Interviewer: How does the starting minibinder sit on its target, the microcin J25-processing protein McjB C-terminal domain-containing protein from Streptomyces?

Target: MTQMIFHPAPARLRHRAPASIAIYVALAVRLLPARFRTRVRMRLATSTRRLPAAAPDRVRHLYEAVIACQPTWWRGQIDCKERSLATVLATALTGRRCHLVMGARTLPASYHAWVVTTDGTHIGAEEGGGQDHPWTPVYISP

Starting binder: QNFDLNEETKTPEQLVELVLRVLKVLGASQELSEAASFVFDAFDNGTKDDFYEAFRDFKKEVKAQ

Designer: Its first helix lies along the target's 106–109 loop. Its second covers the target's strand residues Ala104, Tyr111, Val138 and Tyr139, and the helix bearing target Thr38, Arg39 and Met42. All structures and outcomes here are computed, not measured. Each candidate is compared with the parent, the best design so far, and mutations are always in the binder.

Interviewer: What about Phe43Met with Asp50Phe? Phe43 rests on target Ala109, while Asp50, in the third helix, has no steady partner.

Designer: The candidate comes out far behind in the prediction. It cannot be placed reliably on the target, so contacts offer no explanation.

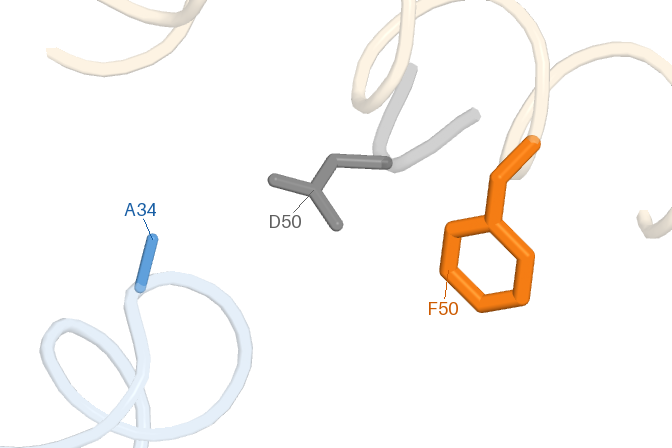
Asp50Phe near target Ala34, overlaid on the parent's pose, with the old side chain gray, the new one orange and the target blue. The close-ups each come from a single predicted structure, whose polar contacts are dashed; the text counts only contacts that most of the models share.

Interviewer: And Ser37Asn with Asn45Asp, in the second helix? Ser37 grazes target Met42, Met102, Val138 and Tyr139; Asn45 just reaches target Lys81 and Tyr111.

Designer: Predicted affinity rises sharply, and this becomes the parent. Asn37 packs against both methionines and hydrogen-bonds to target Tyr111. Asp45 forms a salt bridge with target Arg30 and a backbone hydrogen bond with target Arg37, while binder Asp41 gains bridges to target Arg37 and Arg41. An extra acid plausibly suits this basic patch, though neither mutation can be credited alone.

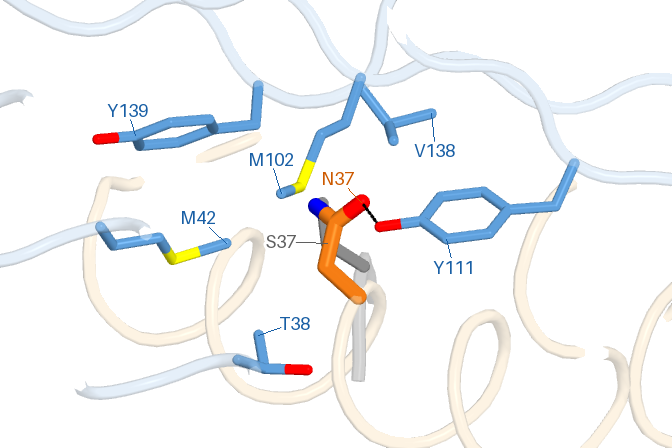
Ser37Asn among target Met42, Met102, Tyr111 and Tyr139.

Interviewer: Binder Phe40 lies against target Ala104, Tyr111 and Val138. What does Phe40Val do?

Designer: It is computed to be favorable and is carried forward. Valine keeps the first two contacts, and binder residues 33, 34 and 37 gain packing against target Tyr139. The smaller side chain may let the helix settle better against the strands.

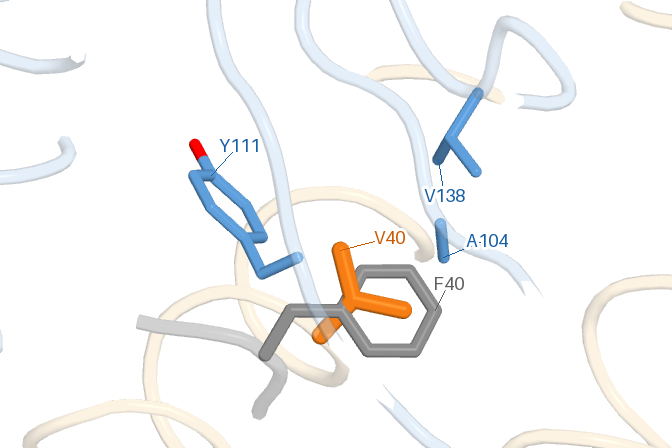
Phe40Val beside target Ala104, Tyr111 and Val138.

Interviewer: How about Glu34Arg, where the glutamate touches target Met42 and Tyr139?

Designer: Predicted affinity falls steeply. Arginine keeps only the methionine contact, and binder Asn37 loses its hold on target Met42 and Tyr111. A positive charge probably sits poorly near the target's arginine-rich helix.

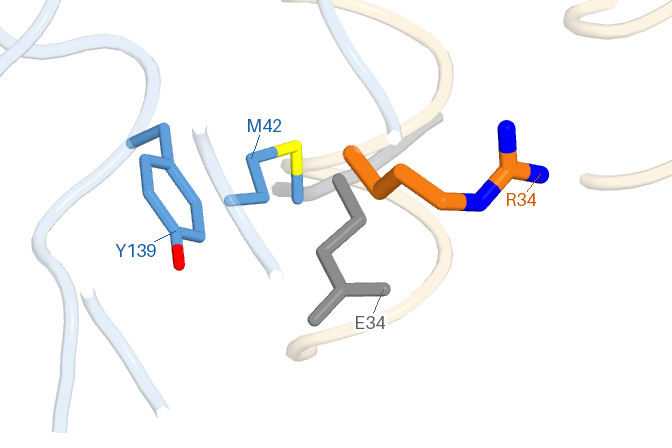
Glu34Arg with target Met42 and Tyr139.

Interviewer: Take Ser33Glu with Phe43Leu. Ser33 hydrogen-bonds to the backbone of target Val138 and touches target Tyr139; Phe43 meets target Ala109.

Designer: Predicted affinity is much lower. Glu33 touches both of serine's partners but lacks the hydrogen bond, and binder Asn37 loses its bond to target Tyr111. Leu43 adds contact with target Ser110. The lost bonds may outweigh the added packing.

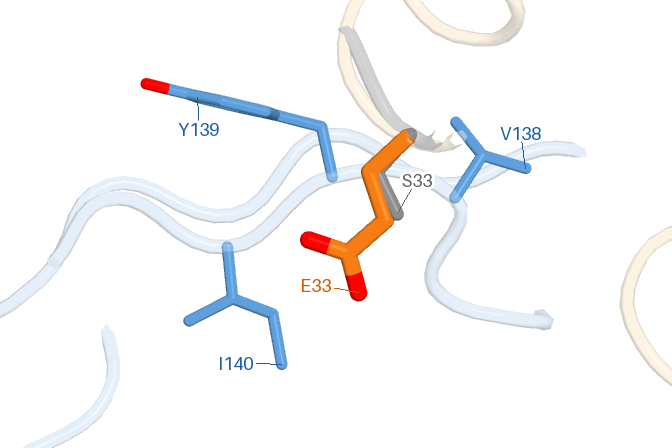
Ser33Glu against target Val138, Tyr139 and Ile140.

Interviewer: What of Asn37Ala with Phe43His? Asn37 contacts target Met42, Met102 and Tyr139 and bonds to target Tyr111, while Phe43 still sits on target Ala109.

Designer: This pair comes out ahead in the prediction and becomes the parent. Ala37 keeps target Met102 and Tyr139, His43 keeps target Ala109, and binder Glu13 gains a hydrogen bond to the backbone of target Leu107. Several polar contacts disappear, including binder Asp41's bridge to target Arg41, so the gain is not fully explained. Alanine may simply fit this largely nonpolar spot well.

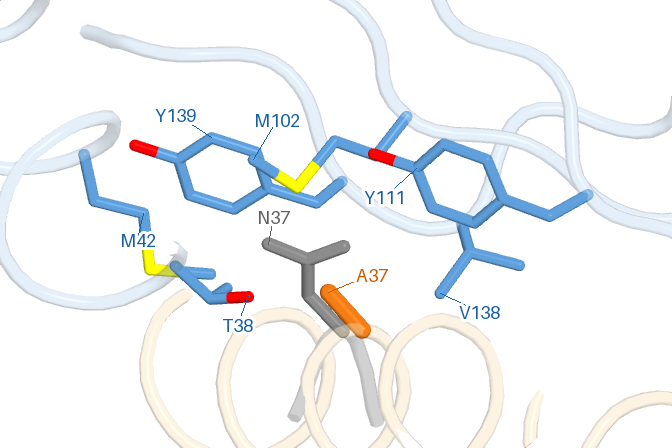
Asn37Ala among target Met42, Met102, Tyr111 and Tyr139.

Interviewer: And Leu20Lys with Ala37Pro? Leu20, in the first helix, leans on target Ala104, and Ala37 on target Met102 and Tyr139.

Designer: They are computed to be strongly unfavorable. Those contacts persist and Lys20 reaches target Thr136, but binder Ser33 loses its hydrogen bond and packing. Proline lacks the backbone hydrogen that a helix relies on, so it may distort the turn that positions Ser33.

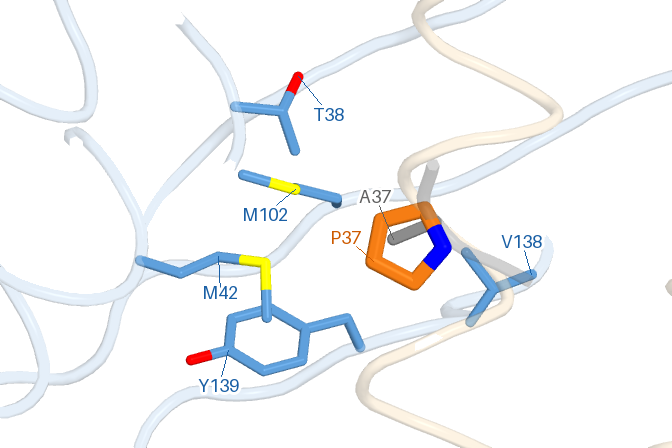
Ala37Pro near target Met102, Val138 and Tyr139.

Interviewer: Binder Glu13 packs against the target loop at Pro108 and Ala109, bonding to its backbone at Leu107 and Ala109. What happens with Glu13Arg?

Designer: Predicted affinity falls. Arginine only brushes target Ala109, and both bonds vanish. The loop's backbone seems to prefer an acidic partner.

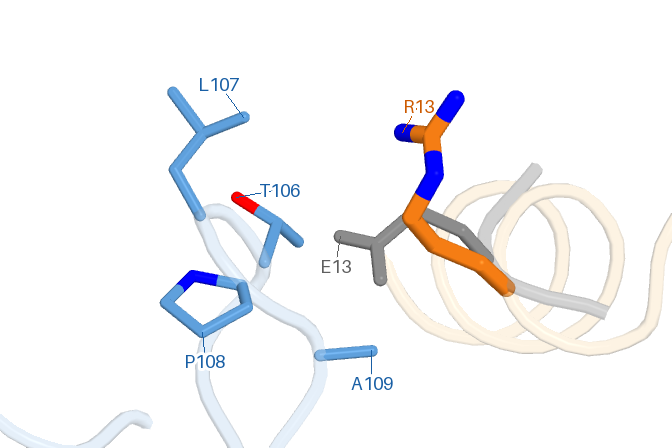
Glu13Arg at target Leu107, Pro108 and Ala109.

Interviewer: Consider Ala37Ser with Asp41Asn. Ala37 touches target Met102 and Tyr139; Asp41 hydrogen-bonds to target Thr38, pairs with target Lys81 and lies against target Tyr111.

Designer: Predicted affinity is about unchanged, so the parent stays. Ser37 retains only target Tyr139. Asn41 gives up the salt bridge but hydrogen-bonds to both target Thr38 and Tyr111, which may compensate.

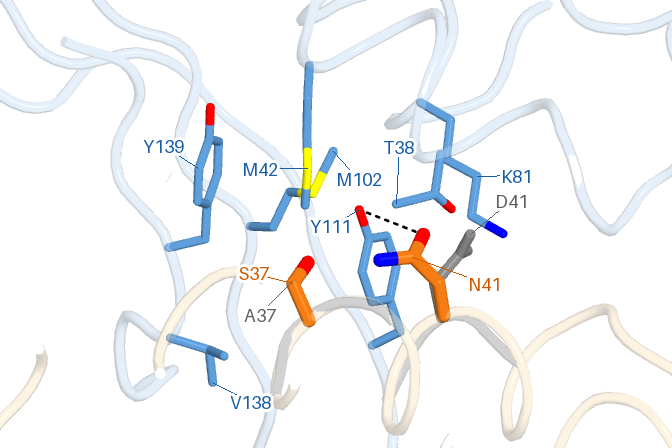
Asp41Asn and Ala37Ser with target Thr38, Lys81, Met102, Tyr111 and Tyr139.

Interviewer: What about Val16Tyr with Val40Met? Val16 meets target Ala109, and Val40 meets target Ala104 and Tyr111.

Designer: The candidate comes out behind in the prediction. Tyr16 adds target Ala104 and a bond to the backbone of target Ser110, and Met40 reaches target Val138. However, binder Ser33 and Ala37 leave target Tyr139, and binder Glu13 loses one loop bond. The extra bulk may prop the helices away.

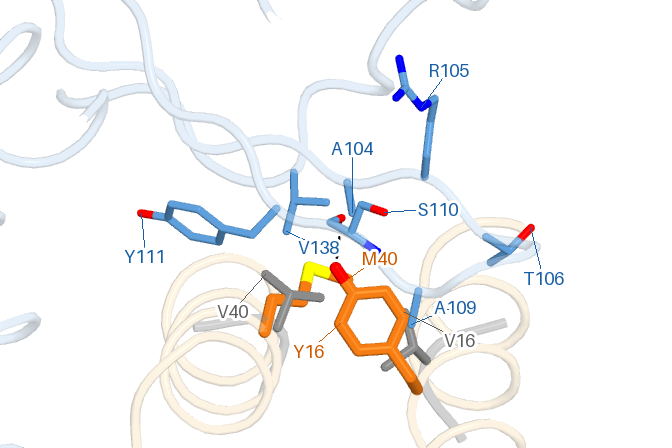
Val16Tyr and Val40Met beside target Ala104, Ala109, Ser110, Tyr111 and Val138.

Interviewer: And Ser33Thr with Asp44Glu? Ser33 holds the backbone of target Val138, while Asp44 pairs with target Lys81 and touches target Tyr111.

Designer: Predicted affinity is lower. Thr33 touches target Val138 without the hydrogen bond, and Glu44 keeps the tyrosine but loses the salt bridge. Both mutations preserve the chemistry, which suggests that exact shape and reach matter.

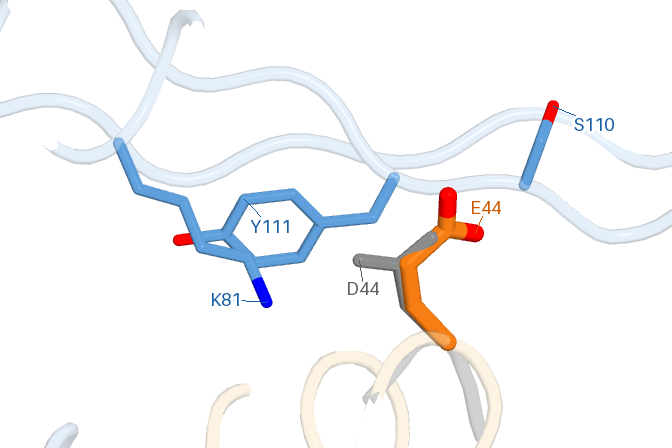
Asp44Glu near target Lys81, Ser110 and Tyr111.

Interviewer: How do Ala37Met and Phe38Asp fare? Ala37 faces target Met102 and Tyr139, and Phe38 spans target Thr38, Arg39 and Met42.

Designer: They come out far behind in the prediction. Met37 spreads across target Met42, Met102, Tyr111 and Val138 but leaves target Tyr139. Asp38 trades its packing for a salt bridge with target Arg39. Crowding at one position and lost nonpolar cover at the other could both contribute.

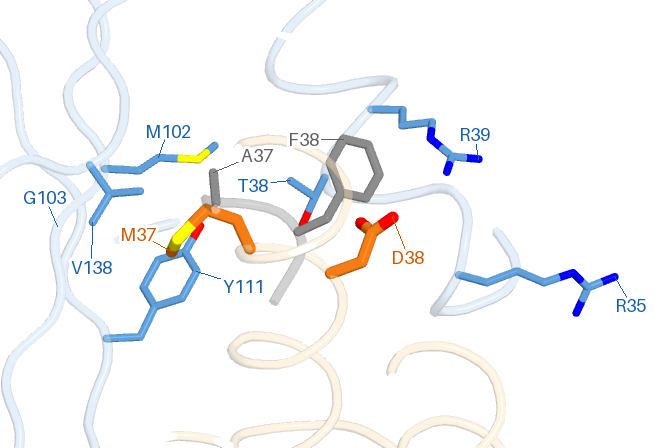
Ala37Met and Phe38Asp among target Thr38, Arg39, Met102, Tyr111 and Val138.

Interviewer: What about Glu13Leu with Ser33Asp? Both original residues bond to target backbone, Glu13 at the loop and Ser33 at target Val138.

Designer: There is a large fall in predicted affinity. Leu13 touches only target Ala109, and Asp33 hardly reaches the strand. Losing the backbone bonds at both sites is a likely cause, even though binder Asp41 regains a bridge to target Arg41.

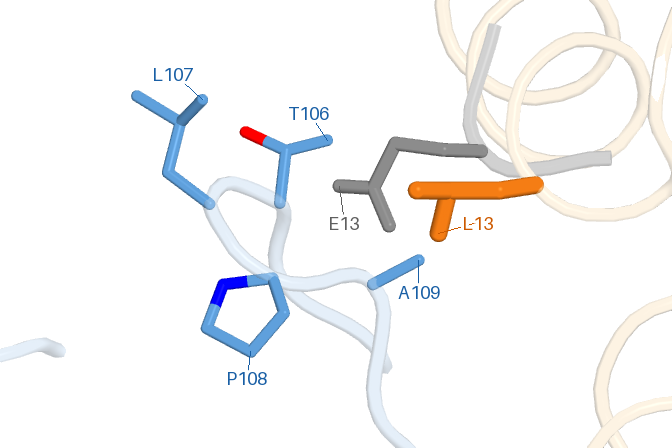
Glu13Leu beside target Leu107, Pro108 and Ala109.

Interviewer: And Glu13Asp alone, given the glutamate's two bonds to the loop?

Designer: It comes out level in the prediction and is not kept. Asp13 rests against target Ala109 with neither bond. Set beside the arginine result, that suggests negative charge matters more here than those particular bonds.

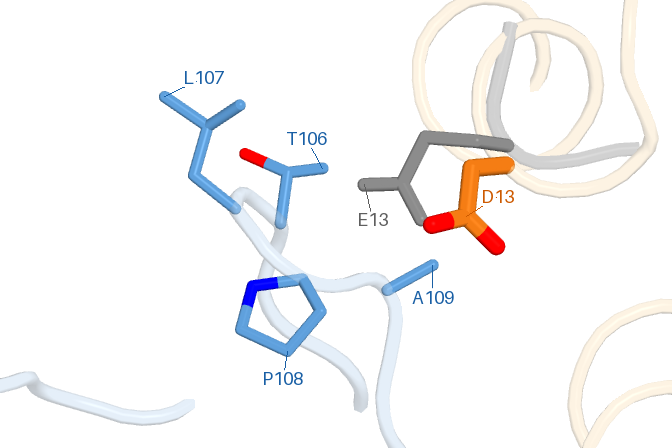
Glu13Asp beside target Leu107, Pro108 and Ala109.

Interviewer: Suppose Glu13Asp comes with His43Phe. Both parent residues contact target Ala109.

Designer: The pair is computed to be roughly neutral, and the parent stands. This time Asp13 bonds to the backbone of target Ala109, and Phe43 packs where histidine did. Since restoring phenylalanine changes little, the earlier paired gain may owe more to Ala37.

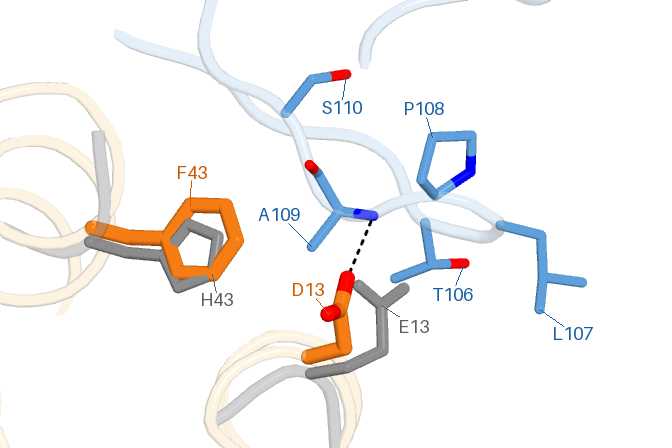
Glu13Asp and His43Phe along target residues Thr106 to Ser110.

Interviewer: What do Leu20Met and His43Met do? The parent residues touch target Ala104 and Ala109, respectively.

Designer: Predicted affinity holds about steady, and neither is adopted. Met20 adds target Arg105 and Thr136, while Met43 adds target Ser110 and Tyr111. These positions appear tolerant, and touching more residues need not improve a design.

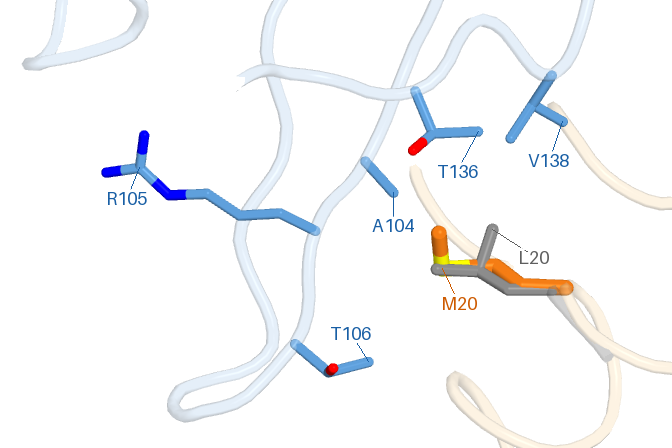
Leu20Met with target Ala104, Arg105 and Thr136.

Interviewer: And Glu17Asp with Ala37Val? Glu17 lies on target Thr106, and Ala37 on target Met102 and Tyr139.

Designer: That is computed to be unfavorable. Both keep their contacts and Val37 adds target Met42, but binder Ser33 slips off target Tyr139. Valine branches close to the backbone and may be awkward here, though the shorter acid could also contribute.

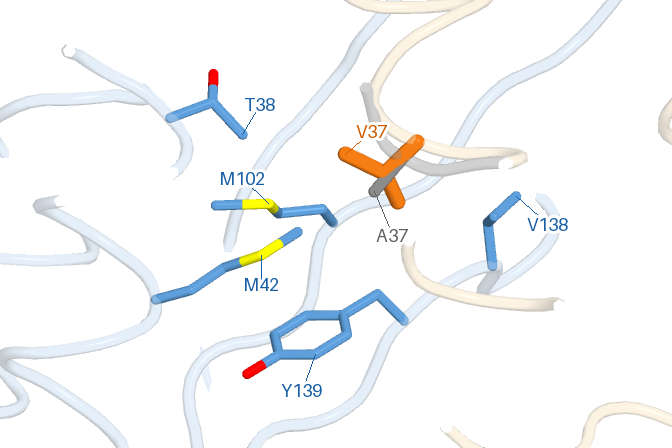
Ala37Val among target Met42, Met102 and Tyr139.

Interviewer: How about Leu20Gln with Asp41Tyr? Leu20 touches target Ala104; Asp41 engages target Thr38, Lys81 and Tyr111.

Designer: Predicted affinity is far lower. Gln20 only skims the surface, and Tyr41 leans on target Lys81 without the salt bridge or hydrogen bond. A large ring probably fits this polar site poorly, and weaker packing at position 20 may add to the cost.

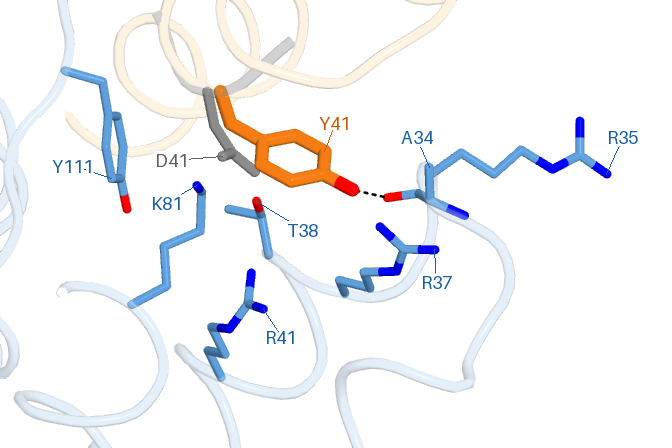
Asp41Tyr near target Thr38, Arg41, Lys81 and Tyr111.

Interviewer: What of Phe38Ile with Thr47Ser? Phe38 covers target Thr38, Arg39 and Met42, while Thr47, in a binder loop, makes no lasting contact.

Designer: The candidate roughly ties in the prediction, so the parent remains. Ile38 covers the same residues, and Ser47 stays uninvolved. New salt bridges, from binder Asp41 to target Arg41 and binder Asp57 to target Arg39, bring no net gain. Position 38 seems to need nonpolar bulk, but not necessarily a ring.

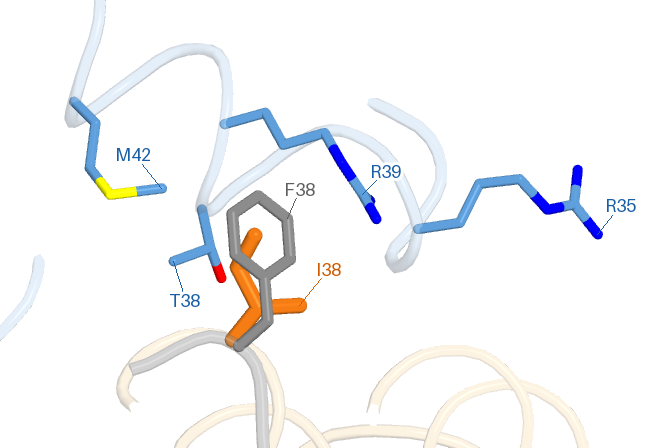
Phe38Ile against target Thr38, Arg39 and Met42.

Interviewer: Which design is best overall?

Designer: The one carrying Ser37Ala, Phe40Val, Phe43His and Asn45Asp relative to the start. Its predicted affinity is far higher than the starting design's, and its interface is modelled with confidence.

Its sequence: QNFDLNEETKTPEQLVELVLRVLKVLGASQELSEAAAFVVDAHDDGTKDDFYEAFRDFKKEVKAQ

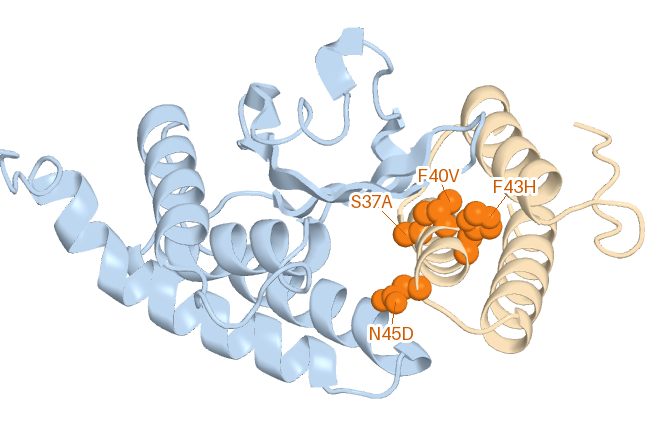
The whole complex, with the target pale blue, the binder pale orange and side chains that differ from the start as orange spheres.

Interviewer: So what does this target want from a binder?

Designer: The predictions favor a second helix that lies close to the target's strands, with compact side chains facing them. That means serine at binder position 33, bonding to the backbone of target Val138, alanine at 37 against target Met102 and Tyr139, and valine at 40 over target Ala104 and Tyr111. Binder position 38 suits a larger nonpolar residue, phenylalanine or isoleucine, against the target's helix.

Around that core they favor acids. Binder Asp41, Asp44 and Asp45 gather at target Lys81, with Asp45 also reaching target Arg37, although asparagine appears tolerable at 41. Glutamate suits binder position 34, and either acid serves at 13, beside the target loop. Binder positions 20 and 43 seem to allow some variety in packing.

The predictions disfavor arginine at 13 or 34. They also go against candidates that replace Ser33, put proline, valine or methionine at 37, make 38 acidic or place tyrosine at 41, though those mutations all come in pairs, so their individual costs are uncertain.